# Designing a minibinder against a STAS domain

The target was a STAS domain-containing protein from a Planctomycetaceae bacterium.

Target sequence: MADKDLVTTEVVDGVTILSFSANQVSLTESVMPLVSSAFLAAADADPPKVVLDMGNVAFFSSSFIEVMFRLWNRINKCENSGFAISGLNAYCKEILEVTNLTTVWNVYSTRDEAVAALRDA

The site was mostly helical. It included the target's stretch from Phe59 to Asn73, a second stretch from Tyr91 to Trp105, and Thr28 and Glu29. The binder was a three-helix protein of 65 residues.

Starting binder: RLSEERAQEFFDGLRRFLAEELGLDEESARRMAESIVRYMRGPRPTEEDRAAPEDFLRLFRRAAN

This is the structural model for those sequences.
């Protein structure tokens, strides 16, 4: 994998997994165009079941919330869709809790749990 | 707790999202973004600050289609 591929895409059991190749990455304005581009591509998954693995993410800006919203909103229109988030550190989880987005999106401790939830749905 | 730099970046992005995607006028977007960021940073949210995340969620869900 090239060093410039910040966003990693895998498919496991029909579930597309988006993750990040750098340890302790901050998802801020400088990287948002790359992140947005990769997420838009994942929105075309078939079936549109997507796990966002945040295990390597130290912090994210509110622009990333918009990226997540656009991905989720696009796949949510499709049959057999699903969106789940895994691996949030306490700081990132608090961001979603304060904005009440944990009531919108299901959050799991590990990517395996998130994949299983979407696979079995 | 957010650092000052991260709080400013979060505010700027949230204000844009509220206005451009969720349809708030500029003043309302600024006020809501300020309230949410203040709620994230402070130990004592005001009554107005406590309402902002709920108002955000309603707008967020309404915009989803």

Each step made replacements in the best design so far, called the template, and was compared with it. All structures and outcomes here were computed predictions, untested by experiment.

## Step 1: Arg1Trp + Phe10Leu

Relative to the template, Arg1Trp + Phe10Leu was predicted to bind far worse. The binder's Arg1 had only grazed the target's Tyr91, whereas Phe10, in the first helix, had packed against the target's Ser61, Ser62 and Ile95. Leucine may have filled that space poorly, but the variant could not be placed reliably, so neither replacement could be singled out.

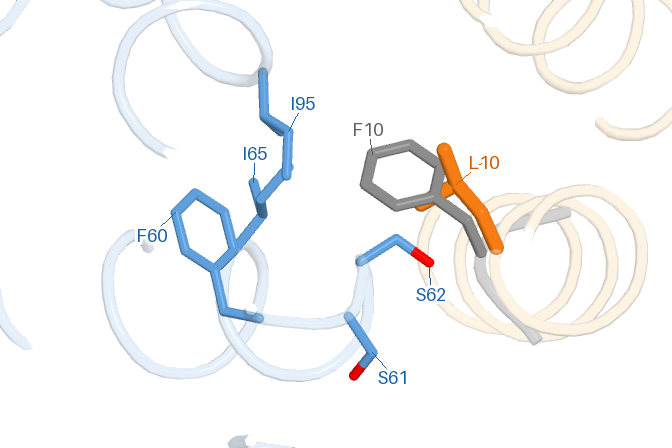
Phe10Leu is overlaid on the template's pose near the target's Ser61, Ser62 and Ile95, with the old side chain gray, the new one orange and target residues blue. Each close-up shows one of several predicted models, with close polar atoms joined by dashes; only those that persist from model to model count as bonds in the text.

## Step 2: Arg1Gly + Phe10Trp + Glu21Asp

Arg1Gly + Phe10Trp + Glu21Asp was expected to improve binding, and the variant became the template. Tryptophan kept the phenylalanine's contacts, reached the target's Phe59, Phe60 and Ile65, and hydrogen-bonded to the backbone of that Phe60. Its larger ring carries an NH donor, which suits a greasy pocket with an available backbone carbonyl.

The binder's Gly1 still brushed the target's Tyr91, and Asp21 kept the salt bridge to the target's Arg70. Trp10 was therefore the likeliest source of the gain, although it was not tested alone.

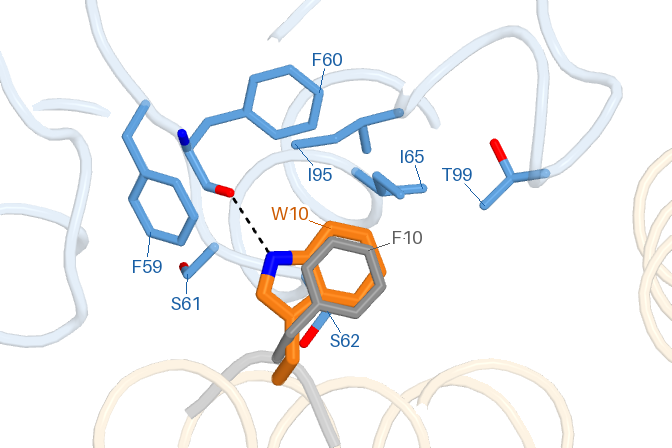
Phe10Trp is shown among the target's Phe59, Phe60, Ser61, Ser62, Ile65 and Ile95.

## Step 3: Leu2Lys + Glu9Asp

With Leu2Lys + Glu9Asp, the predicted interaction was severely undermined, and the template stayed. The binder's Leu2 had rested on the target's Phe59, while lysine found no lasting partner. Glu9 had lain against the target's Thr28, Glu29 and Ser61, hydrogen-bonding to the Glu29 backbone despite their like charges. The shorter aspartate merely skimmed the target's Ser62. Either loss could have mattered.

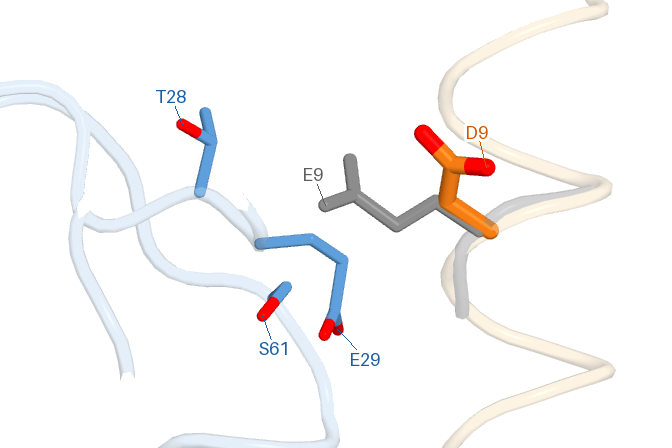
Glu9Asp is shown beside the target's Thr28, Glu29 and Ser61.

## Step 4: Arg6Ser + Glu9Gln

The computed verdict on Arg6Ser + Glu9Gln was detrimental, so both were dropped. Serine at binder position 6 still touched the target's Phe59, as arginine had. Glutamine at position 9 removed a charge repulsion, but it also lost the hydrogen bond and packing at the target's Glu29, and only lightly touched Phe59 and Ser62. Relieving the repulsion apparently did not make up for what the pair gave away.

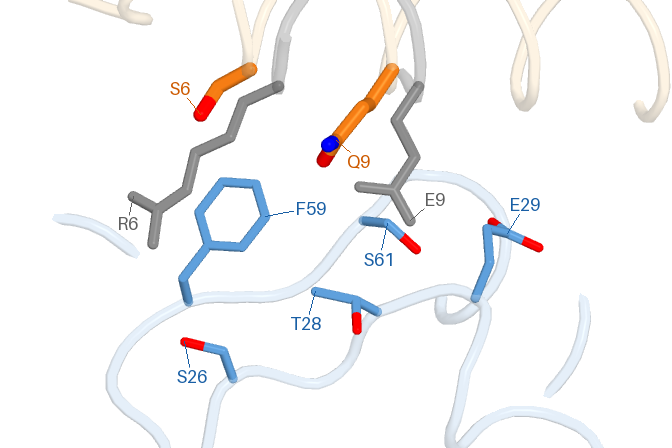
Glu9Gln and Arg6Ser are shown with the target's Ser26, Thr28, Glu29, Phe59 and Ser61.

## Step 5: Arg6Gln + Met40Leu

The Arg6Gln + Met40Leu variant was predicted to bind more strongly and became the template. The binder's Gln6 kept the contact with the target's Phe59. In the second helix, Met40 had packed on the target's Ile95, and leucine covered both Ile95 and Val98. A branched, less flexible side chain plausibly suited this aliphatic patch, though Gln6 may have shared the credit.

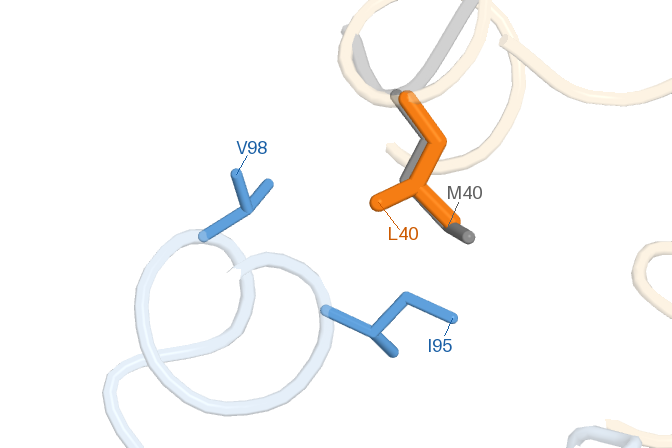
Met40Leu is shown next to the target's Ile95 and Val98.

## Step 6: Leu57Glu + Ala64Gly

Compared with the template, Leu57Glu + Ala64Gly was predicted to bind worse and was set aside. In the binder's third helix, Glu57 kept leucine's packing on the target's Asn100 and added hydrogen bonds to Asn100 and Thr103. However, the binder's Pro53 lost its backbone hydrogen bond to Asn100, and Arg61 lost a hydrogen bond to Thr103, so the new bonds may have been only an exchange.

Glycine also gave up Ala64's packing on the target's Trp72. A new contact between the binder's Leu22 and the target's Phe69 did not rescue the variant.

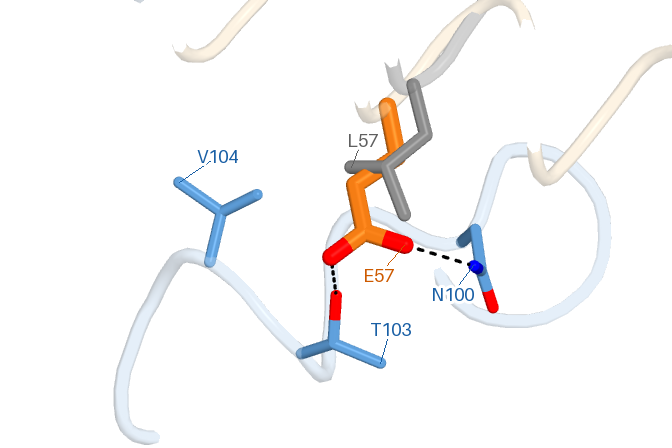
Leu57Glu is shown with the target's Asn100, Thr103 and Val104.

## Step 7: Asp12Arg + Ala64Gly

Asp12Arg + Ala64Gly was expected to leave binding about as it was, and neither was kept. Binder position 12 had no persistent contact with either charge. Gly64 again lost the packing on the target's Trp72, while the binder's Leu22 picked up the target's Phe69. This suggested that the glycine alone did not account for the decline in step 6.

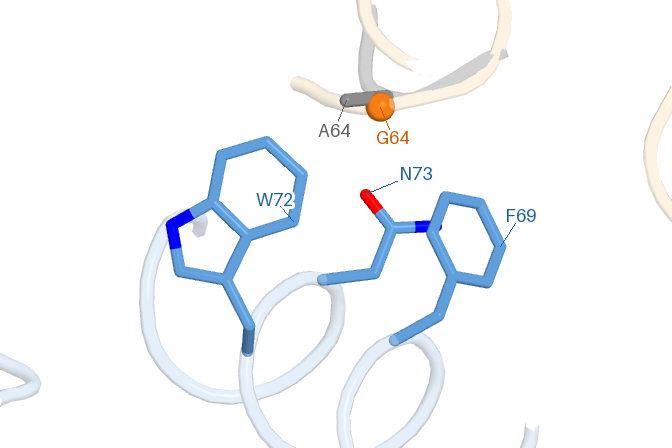
Ala64Gly is shown near the target's Phe69, Trp72 and Asn73.

## Step 8: Gly13Ala + Glu54Trp

Gly13Ala + Glu54Trp greatly undermined the modelled interaction and was rejected. The binder's Gly13 had lain just against the target's Ser62 and Ser63, where even a methyl group might crowd the interface. Glu54 had hydrogen-bonded to the target's Asn100, an acceptor role that tryptophan cannot readily fill. No dependable pose emerged, so both explanations remained conjecture.

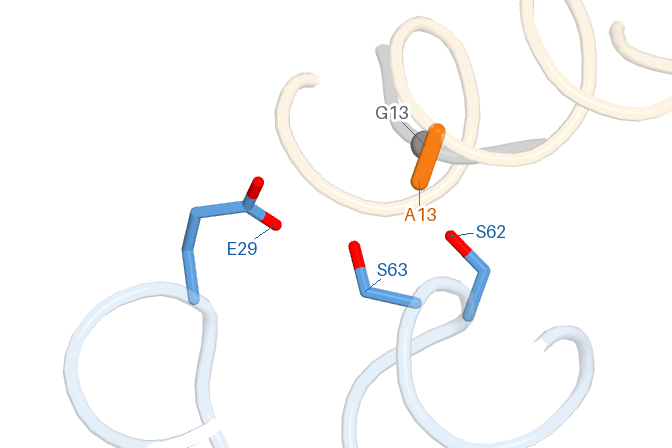
Gly13Ala is shown with the target's Glu29, Ser62 and Ser63.

## Step 9: Ser3Thr + Pro53Val + Ala64Gly

Ser3Thr + Pro53Val + Ala64Gly was computed to be roughly inconsequential, leaving the template in place. Binder position 3 stayed clear of the target. Val53 traded proline's backbone hydrogen bond to the target's Asn100 for packing on Thr99, which the binder's Phe56 ceased to touch. Gly64 again made only glancing contacts.

Elsewhere, the binder's Leu14 packed on the target's Ser62 and Arg16 formed a salt bridge to the target's Glu66, but the binder's Glu20 also approached that acid. Gains and losses seemed to cancel.

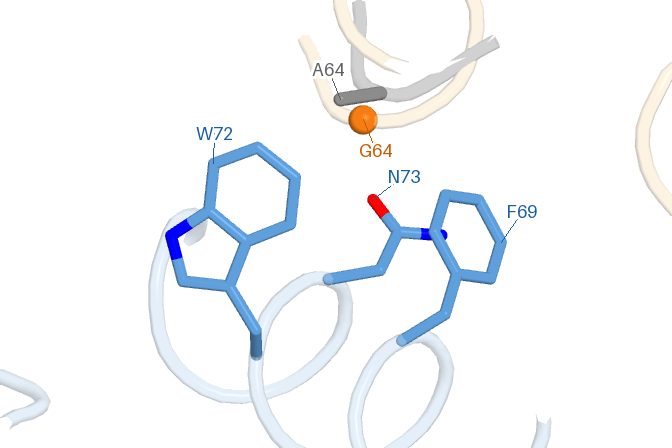
Ala64Gly is shown beside the target's Phe69, Trp72 and Asn73.

## Step 10: Trp10Phe + Arg61Gln

The Trp10Phe + Arg61Gln variant was predicted to bind much less strongly and was discarded. Restoring phenylalanine removed the contacts with the target's Phe59, Phe60 and Ile65, including the ring's hydrogen bond. The shorter Gln61 lost arginine's hydrogen bonds to the target's Thr103, and the binder's Phe60 slipped off the target's Val104. The result supported the reading of step 2, although both ends of the interface had suffered.

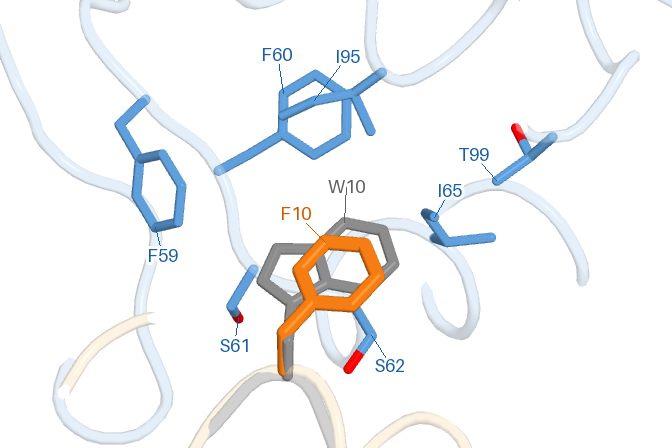
Trp10Phe is shown among the target's Phe59, Phe60, Ser61, Ser62, Ile65 and Ile95.

## Step 11: Pro53Val + Leu57Glu

Relative to the template, Pro53Val + Leu57Glu was predicted to bind better, and both were carried forward. Val53 gave up the backbone hydrogen bond to the target's Asn100 but packed on Thr99 and Asn100, while Glu57 hydrogen-bonded to Asn100 and Thr103. The binder's Phe56 left Thr99, and its Arg16 and Leu22 gained the target's Glu66 and Phe69, respectively.

Neither replacement had brought a gain in its earlier combination. Valine's packing and glutamate's polar bonds may have complemented each other, but both earlier variants also carried Gly64, which clouded the comparison.

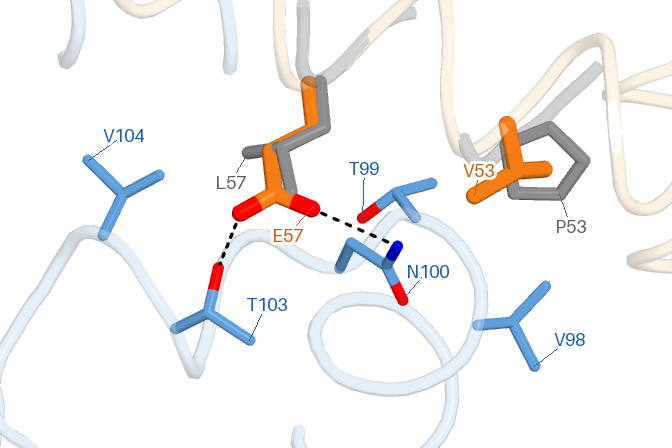
Leu57Glu and Pro53Val are shown with the target's Val98, Thr99, Asn100, Thr103 and Val104.

## Step 12: Trp10Ala + Leu14Ser + Arg61Trp

Trp10Ala + Leu14Ser + Arg61Trp was expected to weaken binding greatly and was not kept. Alanine removed the ring that had filled the pocket by the target's Phe60. Serine shortened a side chain that had packed on the target's Ser62, and tryptophan displaced the arginine that had bonded to the target's Thr103 backbone. With no trustworthy pose, the damage could not be apportioned.

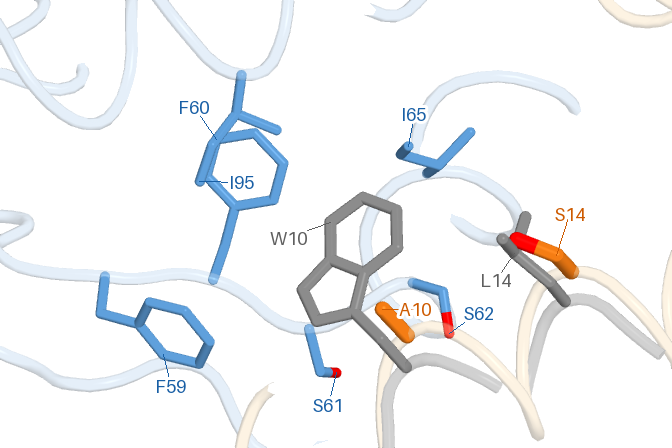
Trp10Ala and Leu14Ser are overlaid on the template's pose near the target's Phe59, Phe60, Ser62, Ile65 and Ile95.

## Step 13: Glu9Ile + Arg16Val + Phe60Leu

Under Glu9Ile + Arg16Val + Phe60Leu, the predicted interaction was largely undisturbed, and the template stood. Ile9 kept the target's Ser61 but lost both the hydrogen bond and the repulsion at Glu29. Val16 gave up salt bridges to the target's Glu29 and Glu66 and a hydrogen bond to Ser63. Leu60 still packed on the target's Phe69, Trp72 and Val104, though no longer on Leu101 or Trp105.

The binder's Gln6 and Leu40 gained the target's Tyr91 and Thr99, respectively, while its Leu2 and Leu22 lost their packing. The contacts did not readily explain why so many losses cost so little.

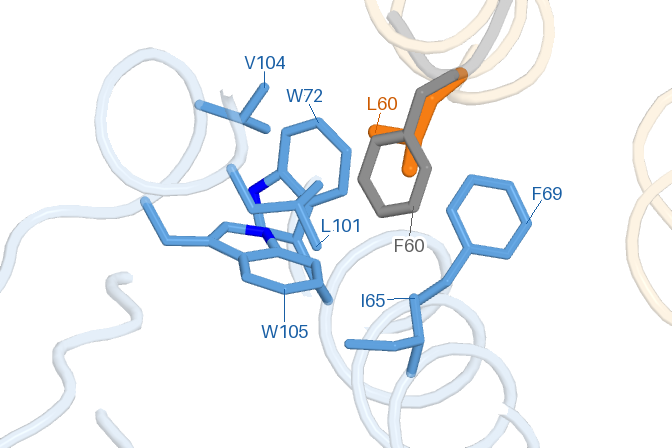
The binder's Phe60Leu is shown among the target's Phe69, Trp72, Leu101, Val104 and Trp105.

## Step 14: Glu9His + Ala63Trp + Ala64His

The prediction for Glu9His + Ala63Trp + Ala64His was strongly detrimental, and the variant was dropped. Histidine removed the glutamate that had bonded to the target's Glu29 backbone. The binder's Ala63 and Ala64 had sat against the target's Phe69 and Trp72, where bulky rings may not have fitted. The complex could not be modelled with confidence, so crowding was only a possible cause.

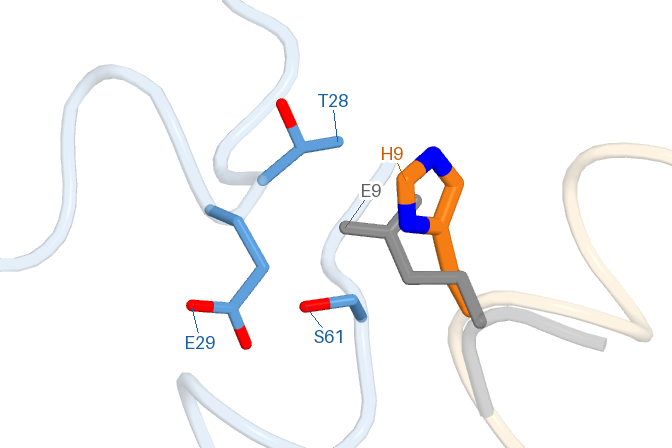
Glu9His is shown beside the target's Thr28, Glu29 and Ser61.

## Step 15: Ser28Arg + Asn65Gln

The Ser28Arg + Asn65Gln variant was predicted to bind about as strongly and was not adopted. Binder position 28, in the second helix, made no stable contact before or after. The binder's last residue exchanged a faint touch on the target's Asn73 for one on Lys77. Both positions apparently lay too far out to matter much.

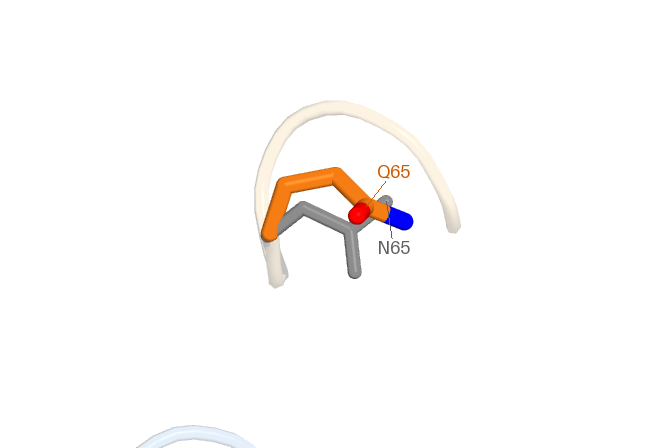
Asn65Gln is shown with no target residue near enough to be drawn.

## Step 16: Asp12Arg + Glu54Asp

Against the template, Asp12Arg + Glu54Asp was predicted to bind about the same, so nothing changed. The binder's Arg12 again found no partner. Asp54 hydrogen-bonded to the target's Asn100, which Glu54 had only brushed in this template. The bond may have added little because the binder's Glu57 already engaged that residue.

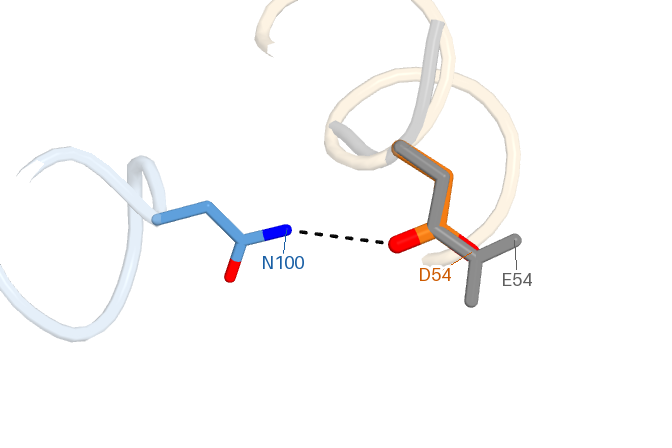
Glu54Asp is shown next to the target's Asn100.

## Step 17: Thr46Ser + Ala64Gly

Thr46Ser + Ala64Gly was expected to leave binding essentially as it was, and the template was retained. Position 46 lay in a binder loop with no steady hold on the target. Gly64 once more surrendered the packing on the target's Trp72, suggesting that this contact contributed little.

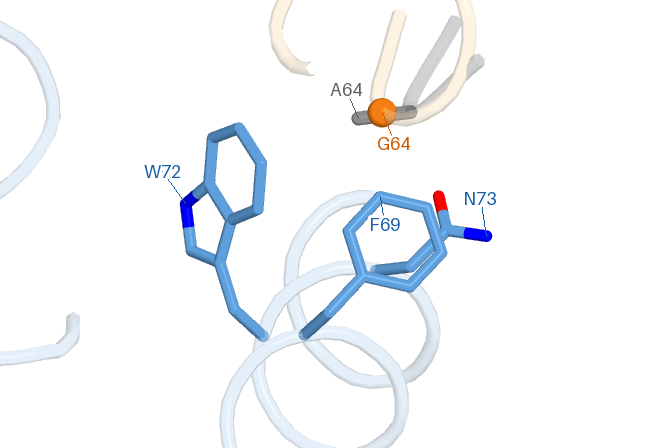
Ala64Gly is shown with the target's Phe69, Trp72 and Asn73.

## Step 18: Phe17Met + Glu57Ala + Phe60Tyr

With Phe17Met + Glu57Ala + Phe60Tyr, the computed interaction was badly undermined, and all were rejected. Met17 touched the target's Ser62 and Glu66 but lost phenylalanine's contact with Phe69. Ala57 could not hydrogen-bond to the target's Asn100 or Thr103. Tyr60 kept only the target's Phe69, losing Trp72, Leu101, Val104 and Trp105.

In the first helix, the binder's Glu9 stopped packing on the target's Glu29, and Arg16 lost its bond to Ser63. Since leucine had been tolerated at position 60, tyrosine's hydroxyl may have suited that hydrophobic pocket poorly, but its effect was not isolated.

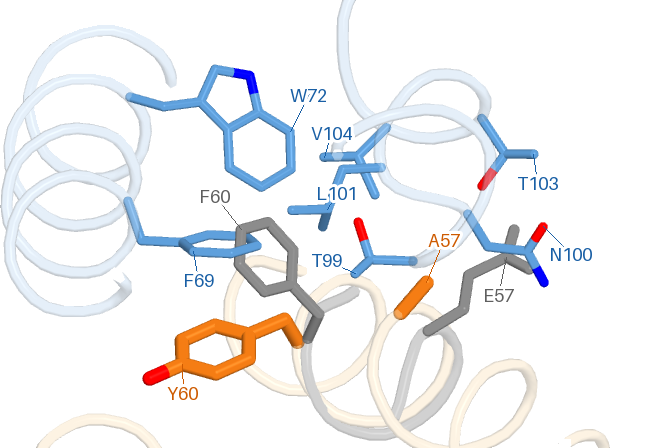
Phe60Tyr and Glu57Ala are shown with the target's Phe69, Trp72, Asn100, Leu101, Thr103 and Val104.

## The final design

The best design came from step 11 and carried Arg1Gly + Arg6Gln + Phe10Trp + Glu21Asp + Met40Leu + Pro53Val + Leu57Glu. It was predicted to bind far better than the starting binder, with a confidently modelled interface.

Final binder: GLSEEQAQEWFDGLRRFLAEDLGLDEESARRMAESIVRYLRGPRPTEEDRAAVEDFERLFRRAAN

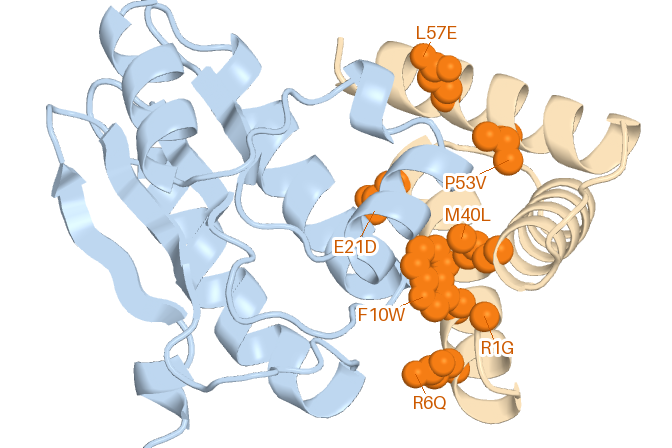
The final complex is shown with the target pale blue, the binder pale orange and side chains that differ from the start as orange spheres.

## What this target wants from a binder

The predictions favored hydrophobic packing in three areas. Tryptophan at binder position 10 filled the pocket by the target's Phe59, Phe60, Ile65 and Ile95 and bonded to its backbone. Leucine at 40 covered the target's Ile95 and Val98. Phenylalanine at 60, or leucine in one combination, met the target's Phe69, Trp72 and Val104, with the binder's Phe17 also on Phe69.

Along the target's Thr99, Asn100 and Thr103, the predictions favored the binder's Val53 and Glu57 together, with Arg61 retained. The binder's Glu9 and Arg16 could be exchanged for isoleucine and valine in one variant, and positions 3, 12, 28, 46 and 65 seemed permissive.

Variants that fared poorly in the predictions carried a smaller residue at binder position 10, lysine at 2, aspartate, glutamine or histidine at 9, tyrosine at 60, a replacement of Arg61, or added bulk at 13, 54, 63 or 64. Each came with other replacements, so these were cautions rather than isolated causes.